# Fitting a nanobody to a bacterial ferredoxin

The target is the ferredoxin subunit of a non-heme iron oxygenase from Alphaproteobacteria, and the binder is a 117-residue nanobody.

Target sequence: MPWIKTIPTSELGEEGLASAQAGNVWVALYRVDEEYYATSVVCTHGQASLADGYLEGHNIECPLHQGTFDVRTGKPTGAPCTVPVRTFRVRVEDDVILVEVGQGEV

Starting binder: QVQLQESGGGLVQPGGSLRLSCAASGSTISTKAVGWYRQAPGKQREPVAISFSDGSTNYAEPVKGRFTISRDNAQNKVYLQMNSLKPEDTAVYYCWLRRDISGPLSWGQGTQVTVSS

Co-folded model of the target and the binder:
Amino acid sequence: MPWIKTIPTSELGEEGLASAQAGNVWVALYRVDEEYYATSVVCTHGQASLADGYLEGHNIECPLHQGTFDVRTGKPTGAPCTVPVRTFRVRVEDDVILVEVGQGEV
Amino acid sequence: QVQLQESGGGLVQPGGSLRLSCAASGSTISTKAVGWYRQAPGKQREPVAISFSDGSTNYAEPVKGRFTISRDNAQNKVYLQMNSLKPEDTAVYYCWLRRDISGPLSWGQGTQVTVSS
């Protein structure tokens, strides 16, 4: 599956959180303890942007109804979220975040 | 069954403006992420803009500062205001939404935008 360049690590800012395009998909990118993660940007409960939420530890809180997901696995960790969010494999090369997507998503 | 109908495309000179509309039926948009993709001749379809249910938006780099996505949840419509148009914006523009989180995106039939001097 192809690896797509997104944004520099510096664009996650102090909060360690940003949205980006990985080819034809929109992702949220996370930095936790110098490790990087990616999920679909769309919250599975209310379709709000997870990149506008609050990242605390490995939990991303959706801005709309405060449900939470583990950014490592996409599993919901707090109500009202019950459906996992898609995760993506992440790699950093030369301070640029790469995300592995499907062939039809390039 | 979701149906999406784009309108508002046409021929415009460089530097001009167009406003695209998308009327949705079969799903309310108020709880959905909605957006626009475009496809130029001989190219792959590419994202343009997304509007999230929380009121936030995001844009592809080539259109930032020139295009604005908006929605009217009461009328179940999505809009794309396109300013400072350039020849490279020439494409068929598609509105989309995802009714079900686990399902495929629903697409409209597209509206042609042609920017030519």

Numbering runs sequentially along each chain, without an antibody scheme. The target site consists mostly of loops, including V41–T44 and G46–S49, together with strand residues such as Q21 and W26 and the helical D52.

All structures and effects on binding here come from computational prediction, not from laboratory tests. Each trial makes replacements in the incumbent, the best design so far. The starting binder has no reliable pose on the target, so its residues have no assignable contacts.

## Trial 1

A33→F in CDR1 and S53→F in CDR2 add aromatic bulk, while I101→Q makes CDR3 more polar. Together they likely make a looser binder than the incumbent. No dependable pose emerges to explain why.

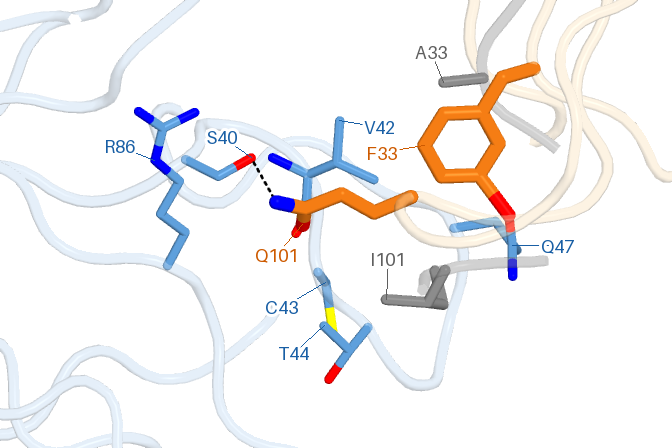
I101→Q and A33→F near target V42, T44 and Q47, with old side chains gray, new ones orange and target residues blue. These views use one predicted model apiece and draw its polar contacts as dashes; the text follows the consensus of the predictions, so the two can differ.

## Trial 2

T31→I trades a CDR1 hydroxyl for more hydrocarbon. The bottom line is poorer predicted binding. The loss belongs to this one replacement, but its structural cause is unknown.

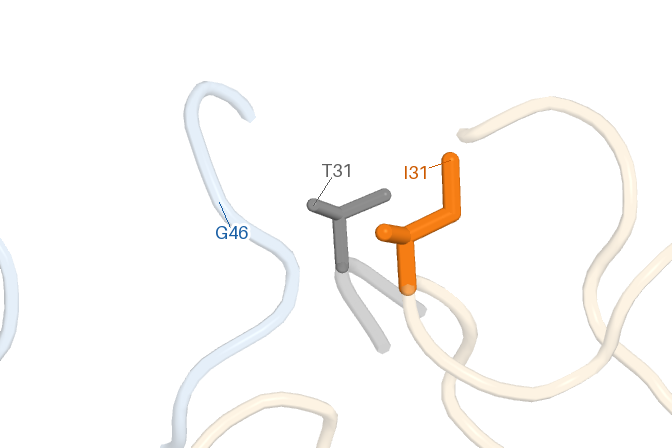
T31→I with target G46.

## Trial 3

A33→S adds a hydroxyl, while in CDR2 F52→V removes a ring and D54→N a charge. With these in place, modelled binding is weaker than the incumbent's, and the placement stays uncertain.

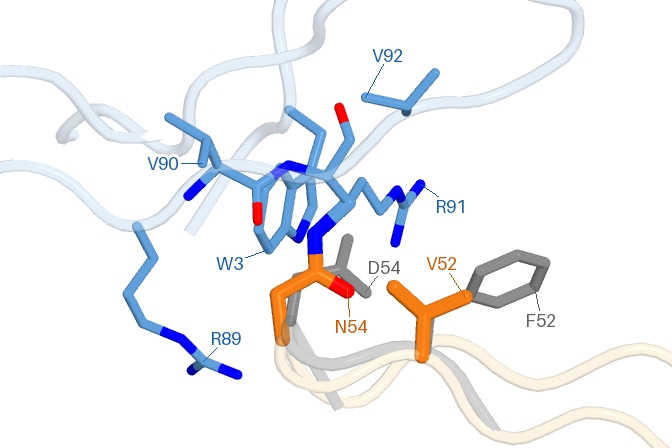
D54→N and F52→V near target W3, R89 and R91, with the old binder overlaid on the new pose.

## Trial 4

This variant alters CDR2 with the more polar I50→T and the aliphatic S53→I and Y59→I. Predicted affinity decreases, with no trustworthy contacts to interpret.

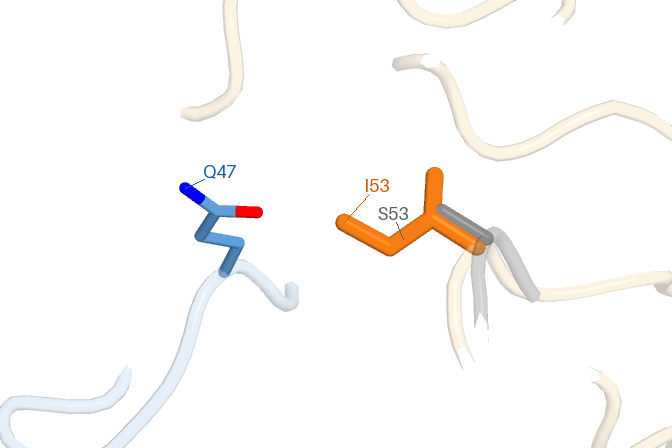
S53→I beside target Q47, with the old binder overlaid on the new pose.

## Trial 5

A33→R adds a positive charge to CDR1, R98→Y removes one from CDR3, and F52→Y adds a hydroxyl. The result is likely a looser binder, still without a settled pose.

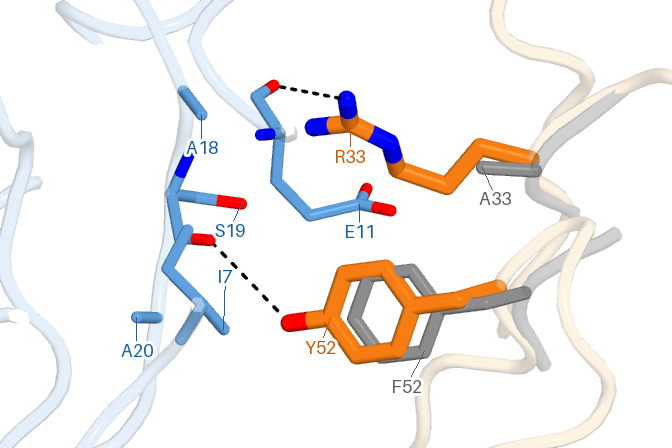
F52→Y and A33→R near target E11, A18 and S19, with the old binder overlaid on the new pose.

## Trial 6

A33→D introduces an acid, while F52→W and S56→F enlarge CDR2 side chains. The net prediction is poorer binding. No single replacement can be blamed.

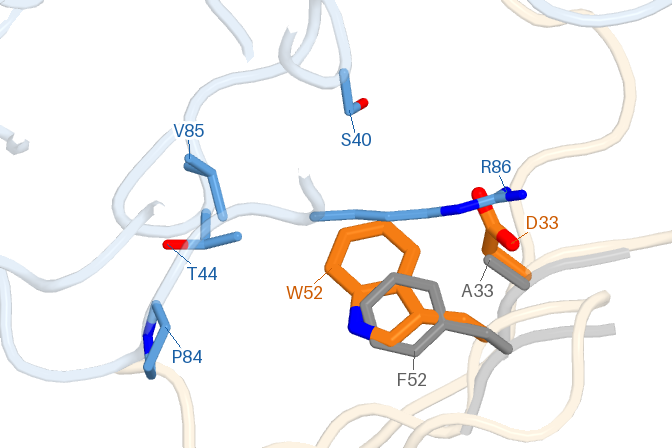
F52→W and A33→D near target T44, P84 and R86, with the old binder overlaid on the new pose.

## Trial 7

Within CDR2, I50→G deletes a side chain, F52→I removes a ring and N58→D adds a charge. With these changes, binding is expected to be weaker than the incumbent's. The docking remains unresolved.

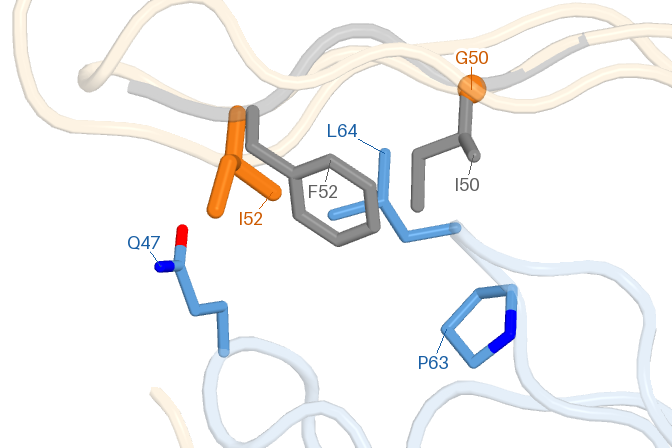
F52→I and I50→G near target Q47, P63 and L64, with the old binder overlaid on the new pose.

## Trial 8

This variant combines the CDR1 charge reversal K32→E with the smaller I50→V and the bulkier S53→H. Computed affinity falls, and the geometry is too doubtful to suggest a reason.

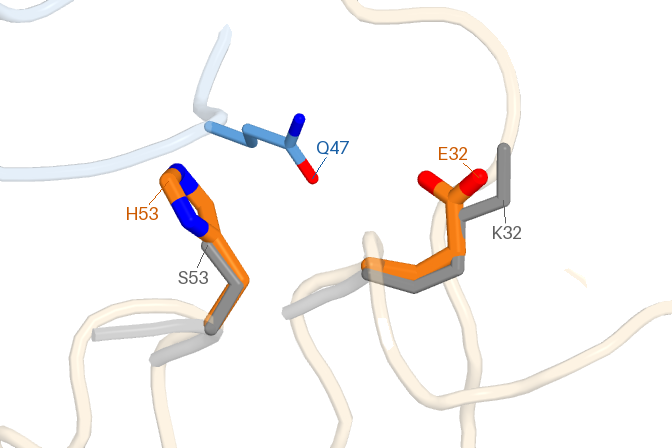
S53→H and K32→E near target Q47, with the old binder overlaid on the new pose.

## Trial 9

I50→W and N58→Y add rings to CDR2, while Y59→E exchanges one for an acid. These likely loosen binding, again without a credible pose. The starting design remains the incumbent.

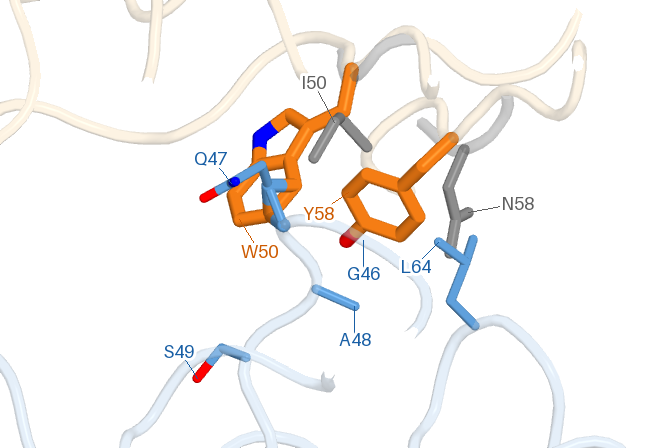
N58→Y and I50→W near target G46–S49 and L64, with the old binder overlaid on the new pose.

## Trial 10

S53→T keeps a CDR2 hydroxyl and adds one methyl group. The bottom line is improved predicted binding, and this variant becomes the incumbent.

A defined pose now appears. The T53 side chain hydrogen-bonds to the backbone of target G46, Q47 and A48. T53 also packs against target Q47 and shares a backbone-to-backbone hydrogen bond with it. Since serine has a hydroxyl too, threonine's branching may help by holding that group toward the loop. The phenylalanine, isoleucine and histidine tried here lack a hydroxyl, although each came with other replacements.

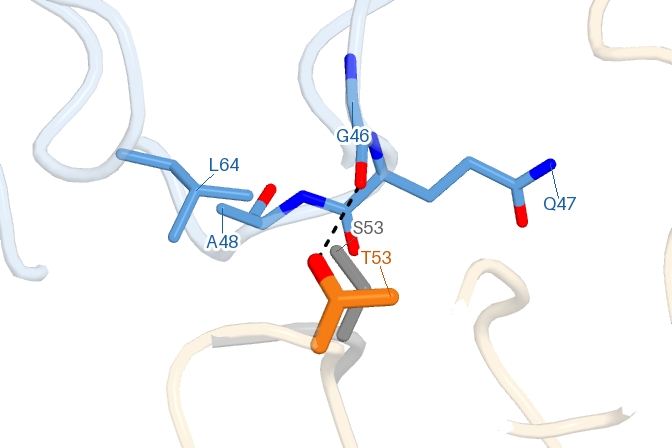
S53→T with target G46, Q47, A48 and L64.

## Trial 11

The replacements are T31→K, F52→R and R99→G. In the incumbent, F52 rests against target V41, V42, A48 and S49, whereas T31 only grazes target G46 and Q47, and R99 brushes Q47. With all three in place, predicted binding is far weaker.

The pose is no longer reliable. A plausible cause is the charged arginine facing a largely nonpolar patch, though the other replacements may contribute.

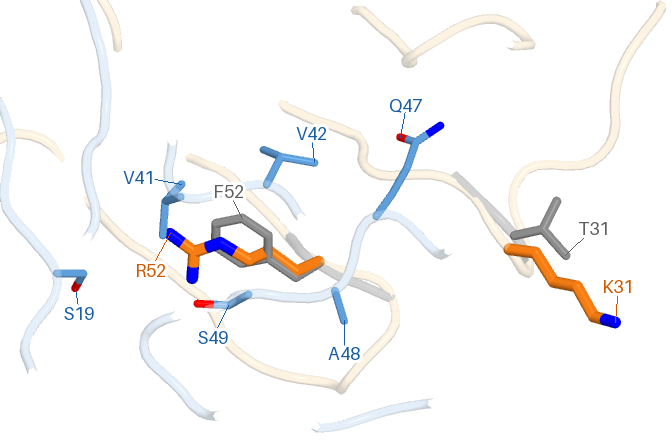
F52→R and T31→K near target V41, V42 and Q47–S49, with the variant overlaid on the earlier pose.

## Trial 12

This variant trims CDR3 through R98→A, I101→S and S102→G. Beforehand, R98's backbone hydrogen-bonds to target Q47, I101 lies against target T44 and Q47, and S102 has no steady partner. Predicted affinity roughly matches that of the incumbent, which is retained.

A98 keeps the backbone bond, which needs no long side chain. S101 only skims target T44, and G102 skims target S40 and V42. Binder R99 gains a backbone bond to target Q47, while binder D54 loses its bond to the backbone of target S49. Gains and losses may cancel.

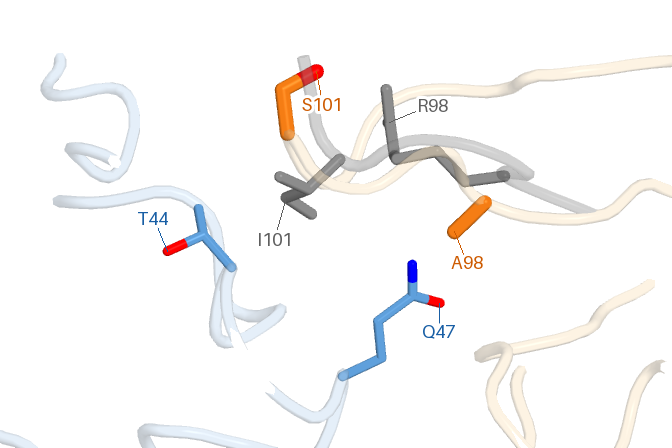
I101→S and R98→A near target T44 and Q47, with the old binder overlaid on the new pose.

## Trial 13

I50→M changes a residue lying against target W26, and I101→P changes one against target T44 and Q47. The pair likely makes a tighter binder and is carried forward.

Both new residues keep those partners, and binder R98 now also packs against target Q47. Flexible methionine may fit the tryptophan ring better, and proline may stiffen CDR3 in a useful shape, but their contributions cannot be separated.

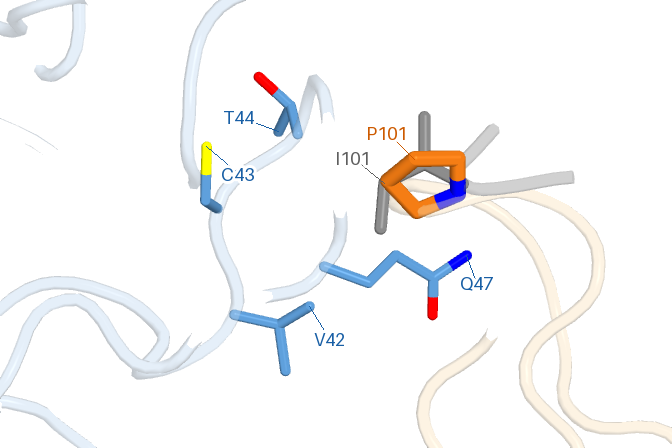
I101→P with target V42, C43, T44 and Q47.

## Trial 14

The replacements are N58→K, R98→Q and S102→V. Binder N58 leans on target W26, R98 packs against and backbone-bonds to target Q47, and S102 lightly contacts target T44 and V83. The net prediction is much poorer binding.

K58 contacts target S19 and W26 and forms a salt bridge with target D52. However, Q98 retains only the backbone bond, and V102 merely brushes target T44. Binder R45 loses its backbone bond to target N24, and binder D54 loses its hold on target S49 and P63. These scattered losses appear to outweigh the new ion pair.

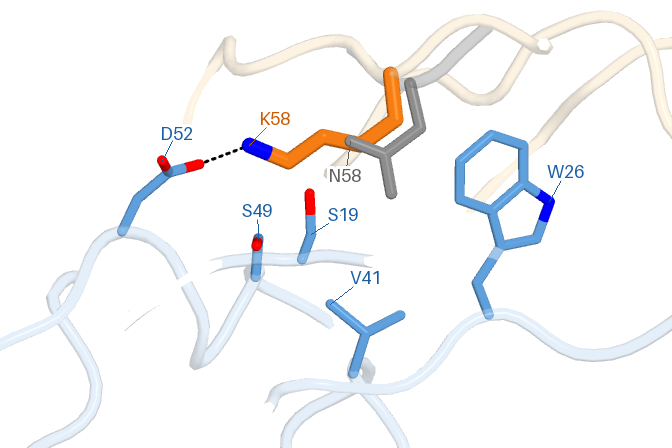
N58→K with target S19, W26 and D52.

## Trial 15

The replacements are K32→H, D54→S and R98→L. Binder K32 grazes target Q47, against which R98 packs. Binder D54 contacts target A48 and P63 and bonds to the backbone of target S49, but sits near the like-charged target D52. With these replacements, modelled binding is stronger, and the variant becomes the incumbent.

H32 still only grazes target Q47, and S54 makes slight contact with target A48 and S49. L98 keeps the backbone bond and packing with target Q47 and also reaches target V42. Relief of charge repulsion and added nonpolar packing are both plausible reasons, though neither is tested alone.

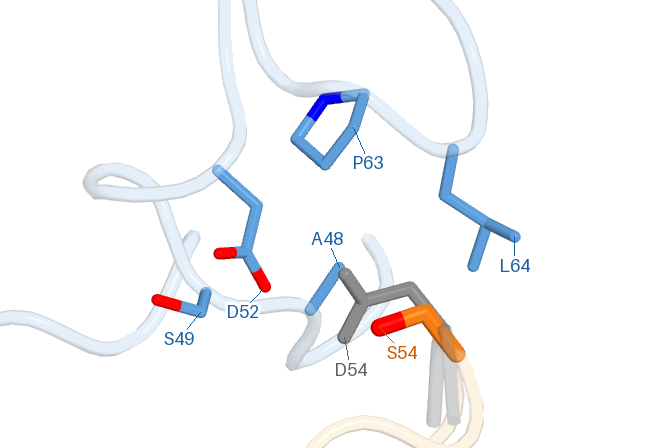
D54→S with target A48, S49, D52 and P63.

## Trial 16

This variant carries H32→P, at a marginal contact with target Q47, and F52→N, where the ring covers target V41, A48 and S49. Predicted affinity drops sharply relative to the incumbent.

The binder loses its defined placement. Small, polar asparagine probably cannot cover that patch, and proline may also distort CDR1.

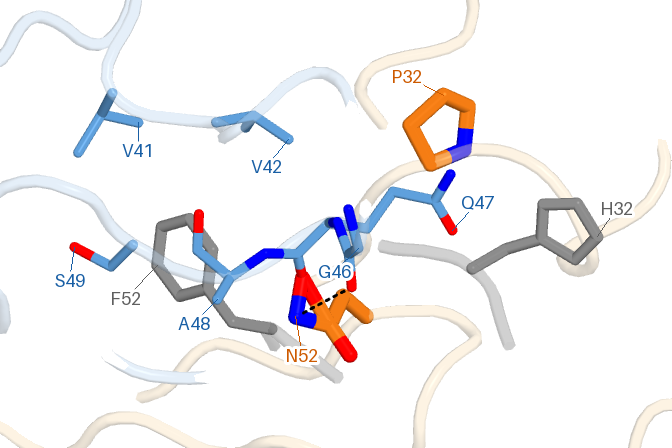
F52→N and H32→P with target V41, V42 and G46–S49.

## The resulting design

The best design comes from trial 15 and carries K32→H, I50→M, S53→T, D54→S, R98→L and I101→P. It is predicted to bind far better than the start, with moderate confidence in the interface.

Final binder: QVQLQESGGGLVQPGGSLRLSCAASGSTISTHAVGWYRQAPGKQREPVAMSFTSGSTNYAEPVKGRFTISRDNAQNKVYLQMNSLKPEDTAVYYCWLLRDPSGPLSWGQGTQVTVSS

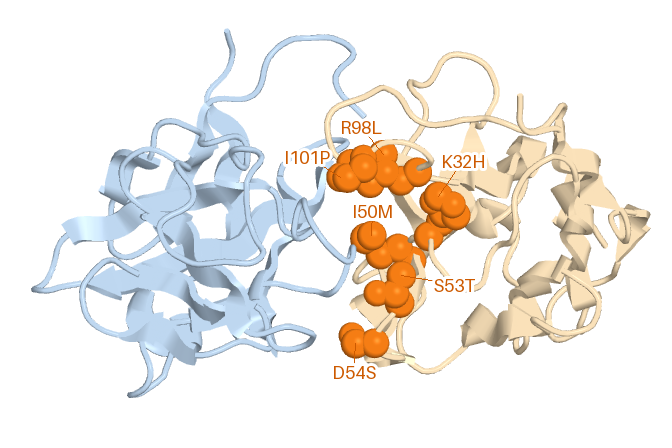
The whole final complex, with the target pale blue, the binder pale orange and side chains that differ from the start as orange spheres.

## What this target wants

The predictions favor a binder organized around target Q47 and its neighboring backbone. Threonine at binder position 53, the only individually isolated gain, supplies a hydroxyl to that backbone, while binder A33 and L98 hydrogen-bond to Q47 through their own backbones.

Around this polar center, the favored design packs mostly nonpolar side chains: F52 on target V41, A48 and S49, L98 on target V42, P101 on target T44, and M50 with N58 on target W26. Near target D52 it uses small, neutral residues, S54 and the hydrogen-bonding S56. The unaltered framework also contributes, with Y37 and R45 bonding to target N24, P47 against target W26, and W107 against target V106.

The predictions argue against charged or small polar residues at binder position 52, bulky ones at 53, and a salt bridge gained at the expense of surrounding contacts. An acid at 54 may also be best avoided. These cautions are inferences from combined replacements.